Biochemist: What is the starting design, and how does it sit? These are the sequences.

Target, a copper resistance CopC family protein from Alphaproteobacteria: MKTLRILIAGAVSSLLFVSTAWPHAHLDRASPAERAEETTSPAAVTLTFTQEIELTLSSIKVTNGKGEPIPTGAPENVGGNRKSLRVGLPRLAPGVYKVDWAVTSVDTHRVDGSYTFAIKP

Starting minibinder: QLSPAELAERRQRRLEQMSDEDWEGAIRYLKADREERRQAGQDGGEFSPEALDRYLERMFAQQ

Structural biologist: All structures and binding effects here are computed, and none has been checked by experiment. The binder's three helices gather around target L57, which meets binder W23, L30, F47 and L52. Binder I27 rests on target T108, while binder E16 and R34 form salt bridges with target K61 and E54.

Biochemist: The first trial is F47M. What does that loop residue touch?

Structural biologist: F47 lies against target E54, T56 and L57, with a backbone hydrogen bond to T56. The edit is predicted to diminish binding. Methionine keeps only the L57 contact, and new contacts from binder L30 and R34 do not compensate. A flexible chain probably covers this loop less well than a flat ring.

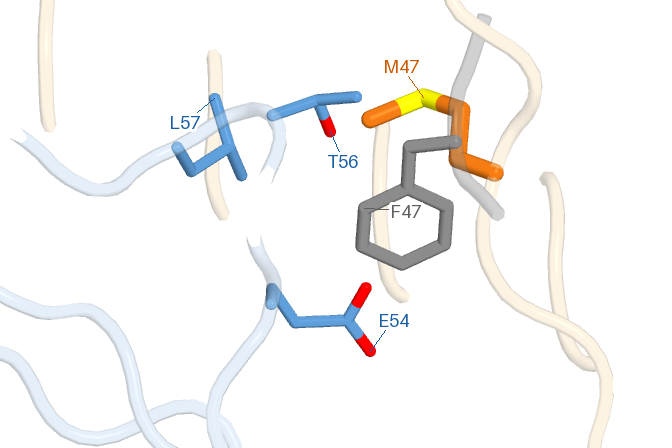
F47M beside target E54, T56 and L57, with the old side chain gray, the new one orange and target residues blue. Only one of the repeated predictions is pictured each time, with dashes for its possible hydrogen bonds; the text follows the consensus of the predictions, so the two can differ.

Biochemist: What about D33H, in helix 2?

Structural biologist: D33 has no lasting contact with the target, and the calculation is indifferent to the edit. Histidine makes none either.

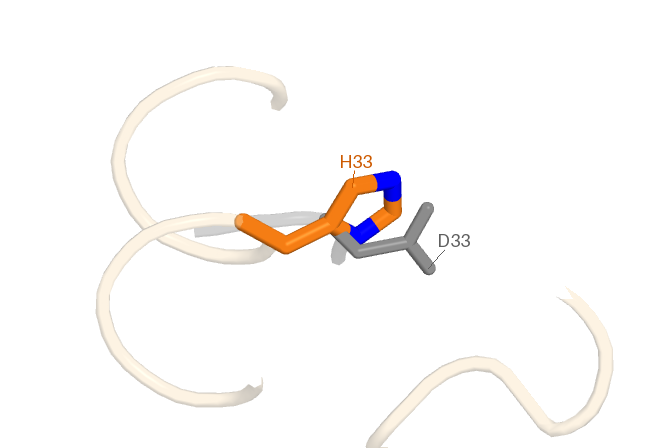
D33H, with no target residue near enough to draw.

Biochemist: And E9A, in helix 1?

Structural biologist: E9 is also off the interface. Expected affinity stays about the same, and alanine likewise engages nothing.

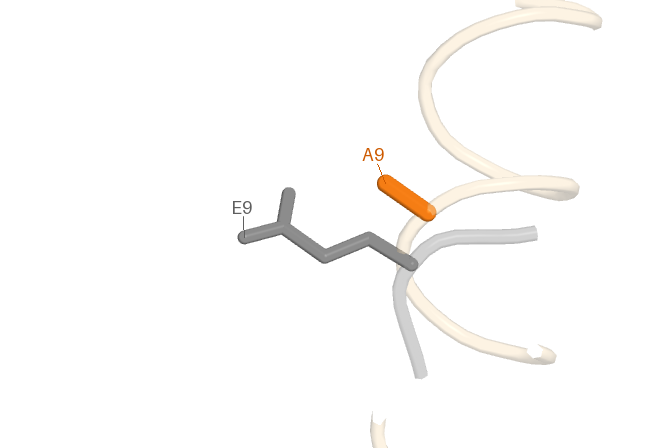
E9A, with no target residue within drawing range.

Biochemist: How does F47Q fare?

Structural biologist: It replaces the ring lying on target E54, T56 and L57, and is strongly disfavored by the calculation. No reliable pose emerges. A polar amide is presumably a poor substitute for that broad nonpolar face.

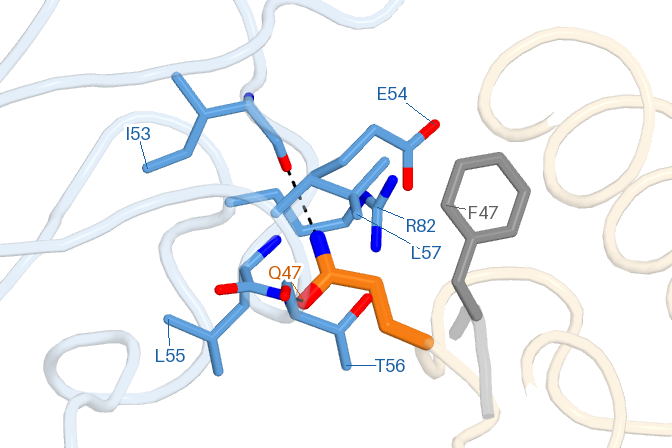
F47Q with target residues I53 through L57 and R82.

Biochemist: Next door, what does E46I do?

Structural biologist: E46 only grazes target L55 and R82. Predicted binding is essentially unchanged. Isoleucine just brushes R82, so the acid seems dispensable.

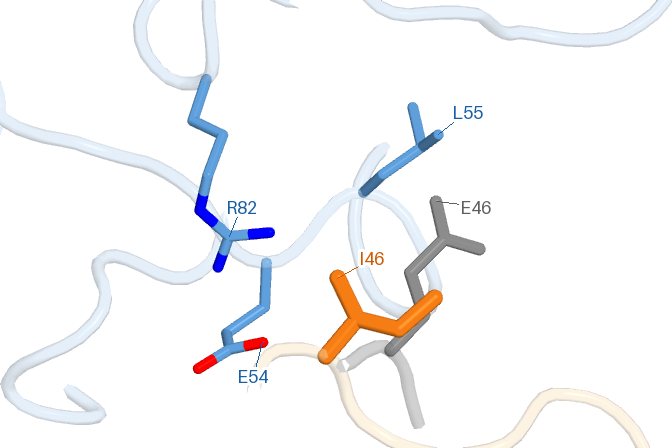
E46I near target E54, L55 and R82.

Biochemist: And F47V?

Structural biologist: Exchanging the ring on target E54, T56 and L57 for valine is expected to reduce affinity. The binder's placement is uncertain, but hydrophobicity alone apparently does not suffice here.

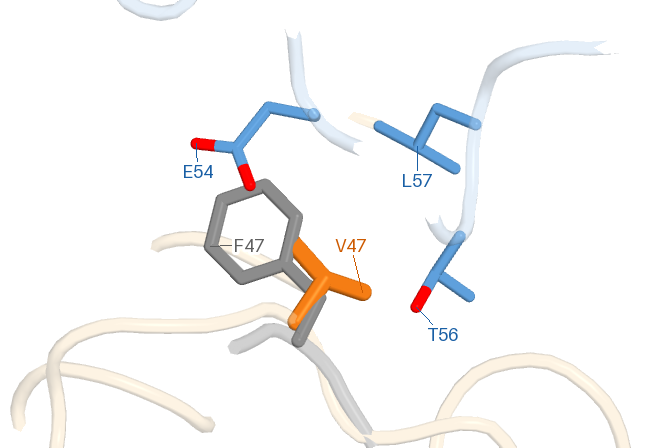
F47V beside target E54, T56 and L57.

Biochemist: What happens with W23F, in helix 2?

Structural biologist: W23 sits against target L57 and R110. The edit is predicted to boost binding greatly, giving us a new lead. Phenylalanine contacts T104 and R110. Binder Q12 now meets target S59, and binder L15 meets L57 while its backbone hydrogen-bonds to R110, although the R34 salt bridge is lost. The smaller ring may let helix 1 settle against the target.

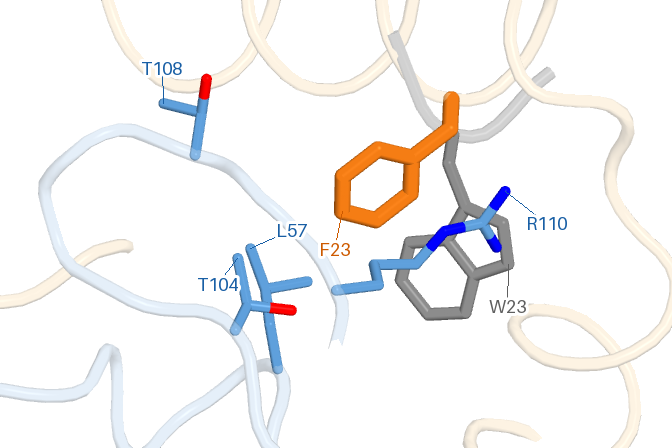
W23F among target L57, T104, T108 and R110.

Biochemist: With F23 carried forward, what about E46R?

Structural biologist: In the current lead, E46 skims target L55, N77 and R82. A large reduction in affinity is expected. Arginine hydrogen-bonds to N77 and the R34 bridge returns, but binder L15 and M18 lose their backbone bonds to target R110, and E16 loses its bridge to K61. Positive charge near target R82 may unsettle the wider fit.

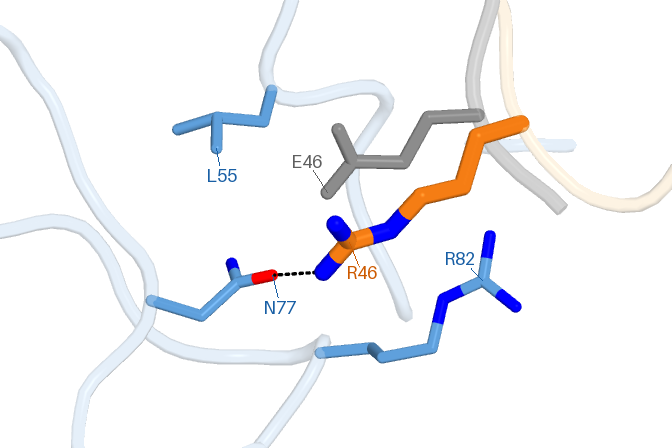
E46R near target L55, N77 and R82.

Biochemist: And L52E, in helix 3?

Structural biologist: L52 rests on target L57. The calculation heavily disfavors this edit. Glutamate meets T56 instead and the binder shifts. Binder F23 gains L57, but the Q12 contact and both backbone bonds to R110 disappear. A charge is probably costly beside this nonpolar patch.

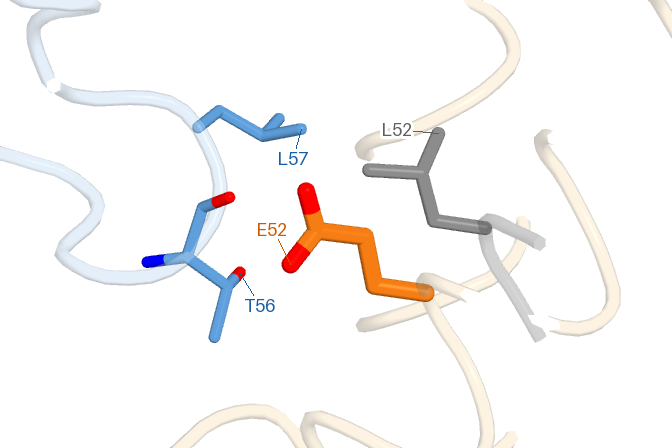
L52E beside target T56 and L57.

Biochemist: What does pairing E24R with E46Q do?

Structural biologist: E24, in helix 2, has no persistent target contact, and E46 lightly touches target L55, N77 and R82. Together the edits leave predicted binding about level, so neither is kept. R24 stays clear of the target, while Q46 lies against L55.

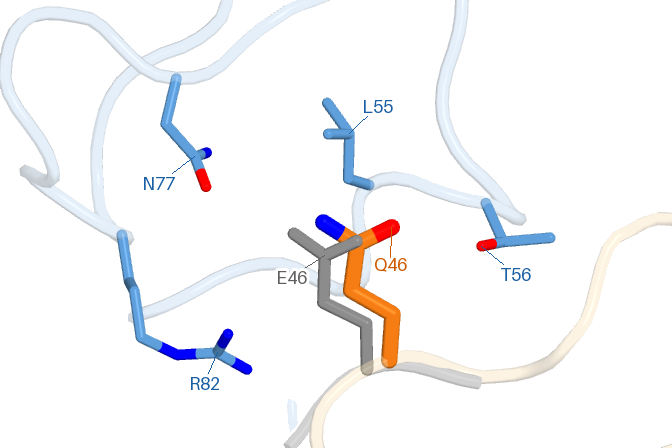
E46Q near target L55, T56, N77 and R82.

Biochemist: And A26L with E46Q?

Structural biologist: A26, also in helix 2, is off the interface, and E46 has those same glancing contacts. This pair is expected to enhance affinity, and both edits join the current lead. L26 makes no steady target contact, and Q46 only brushes target L55, T56 and N77. The R34 bridge returns while the E16 bridge goes. Leucine might brace the binder's fold, but the contacts offer no clear explanation, and neither edit appears alone.

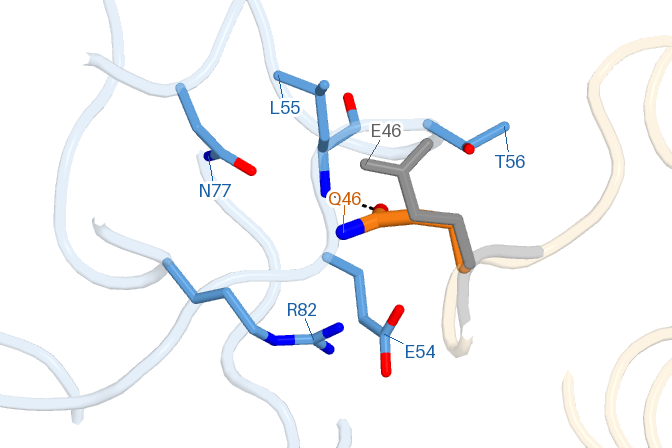
E46Q with target E54, L55, T56, N77 and R82.

Biochemist: How about I27V with F47Y?

Structural biologist: I27 rests on target T108, and F47 covers target E54, T56 and L57. The calculation rates the pair about even with the current lead, which stays. Valine retains T108, tyrosine keeps the ring's contacts and adds a hydrogen bond to E54, and binder F23 gains L57. That fits a preference for an aromatic at 47, though the two effects could offset each other.

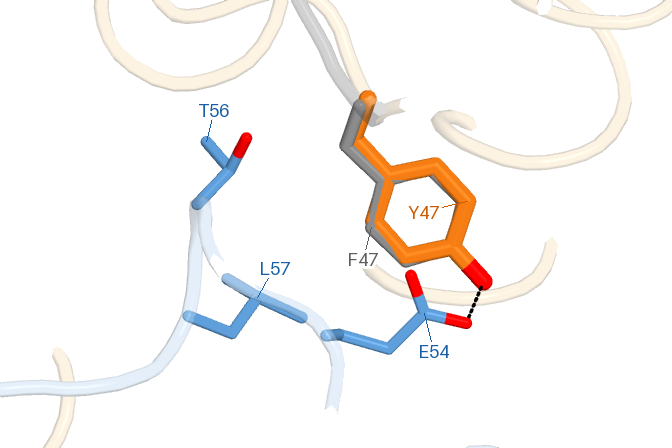
F47Y beside target E54, T56 and L57, with the old binder superimposed on the new pose.

Biochemist: What of M18L, in the loop after helix 1?

Structural biologist: M18 hydrogen-bonds through its backbone to target R110. Leucine is predicted to diminish binding. It holds no steady contact, so its branched side chain may change how the loop presents its backbone.

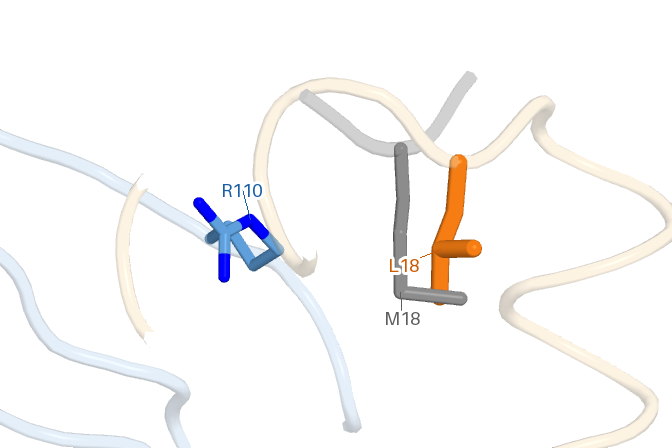
M18L near target R110.

Biochemist: And E21A together with F23W?

Structural biologist: E21, in helix 2, has no regular target contact, while F23 lies on target T104 and R110. The pair is expected to reduce affinity sharply. A21 engages nothing, and tryptophan returns to L57 and R110. Binder G45 gains a backbone bond to target R82, but binder L15, M18 and D20 all lose their polar links to R110. Given the earlier W23F trial, the larger ring is the likelier cause.

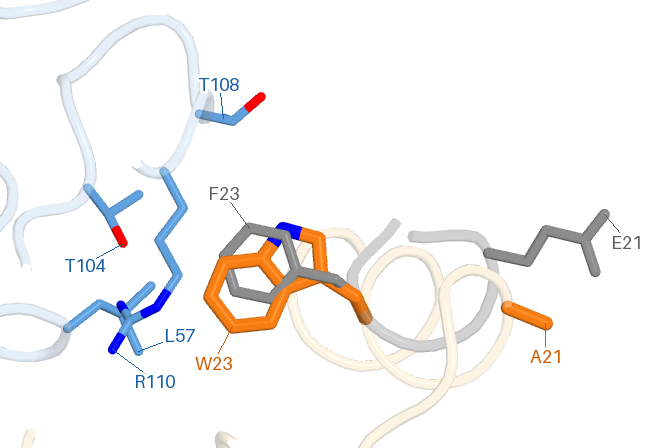
F23W and E21A, with target L57, T104, T108 and R110.

Biochemist: What does K31R do in helix 2?

Structural biologist: K31 just reaches target T108. No appreciable change in binding is predicted. Arginine keeps the charge and only skims V106 and T108.

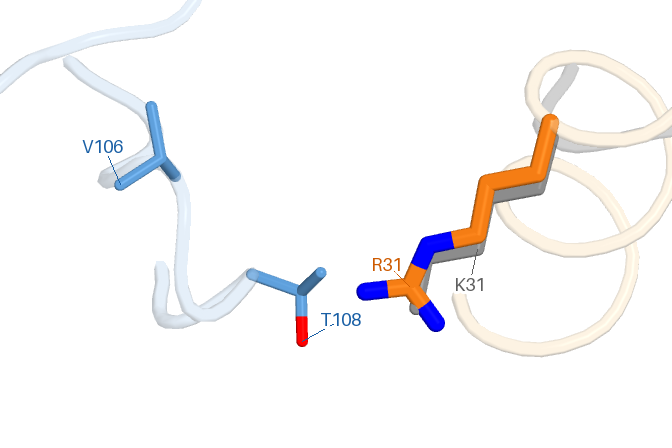
K31R near target V106 and T108.

Biochemist: And L52A?

Structural biologist: In the current lead, L52 lies against target T56 and L57. The edit is favored by the calculation and is kept. Alanine scarcely touches T56, and binder F47 stops packing there, but helix 1 gains contacts: binder A5 with target G73 and A74, and binder A8 with P75. Less bulk may let the binder seat differently, without the charge that glutamate brought.

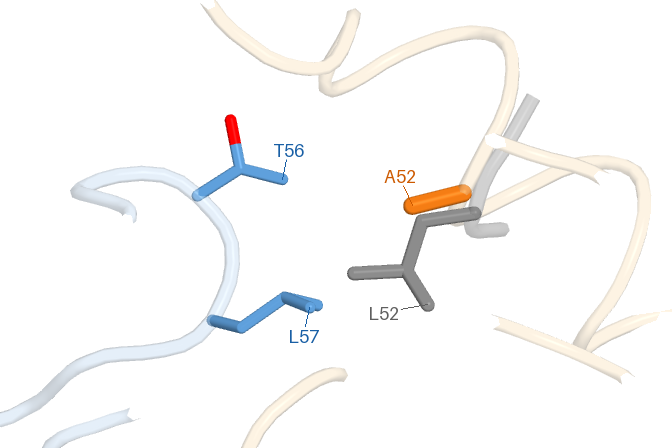
L52A beside target T56 and L57.

Biochemist: Which design comes out best overall?

Structural biologist: The one carrying W23F, A26L, E46Q and L52A. It is predicted to bind far better than the start, with a confidently modeled interface that includes both the E16 and R34 salt bridges.

Final sequence: QLSPAELAERRQRRLEQMSDEDFEGLIRYLKADREERRQAGQDGGQFSPEAADRYLERMFAQQ

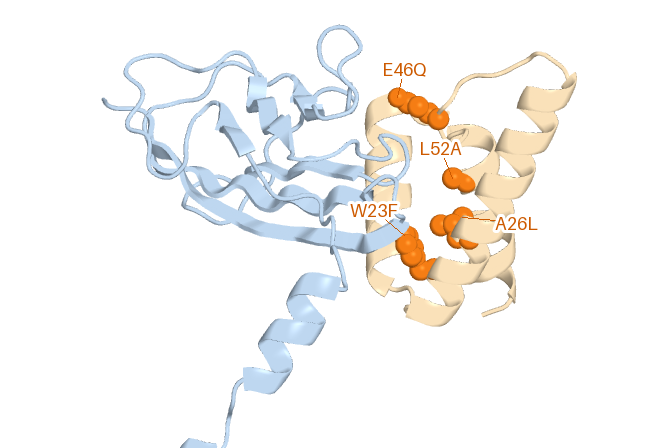
The final complex, with the target pale blue, the binder pale orange and side chains that differ from the start as orange spheres.

Biochemist: So what does this target want from a binder?

Structural biologist: The predictions favor nonpolar cover for target L57, supplied by binder L15, F23, L30 and F47, with I27 on target T108. Position 47 does best with an aromatic ring, position 23 with phenylalanine, and position 52 with a small, uncharged side chain. Target R110 is best met by the backbones of binder L15 and M18 and the acid of D20. Around the edges, binder A5 and A8 fit the target's G73 to P75 loop, Q12 and Q46 hydrogen-bond to target S59 and N77, and E16 and R34 pair with target K61 and E54.

The calculations argue against tryptophan at 23, leucine at 18, arginine at 46, glutamate at 52, and methionine, valine or glutamine at 47. They also caution against chasing a single new contact when it costs the links to target R110.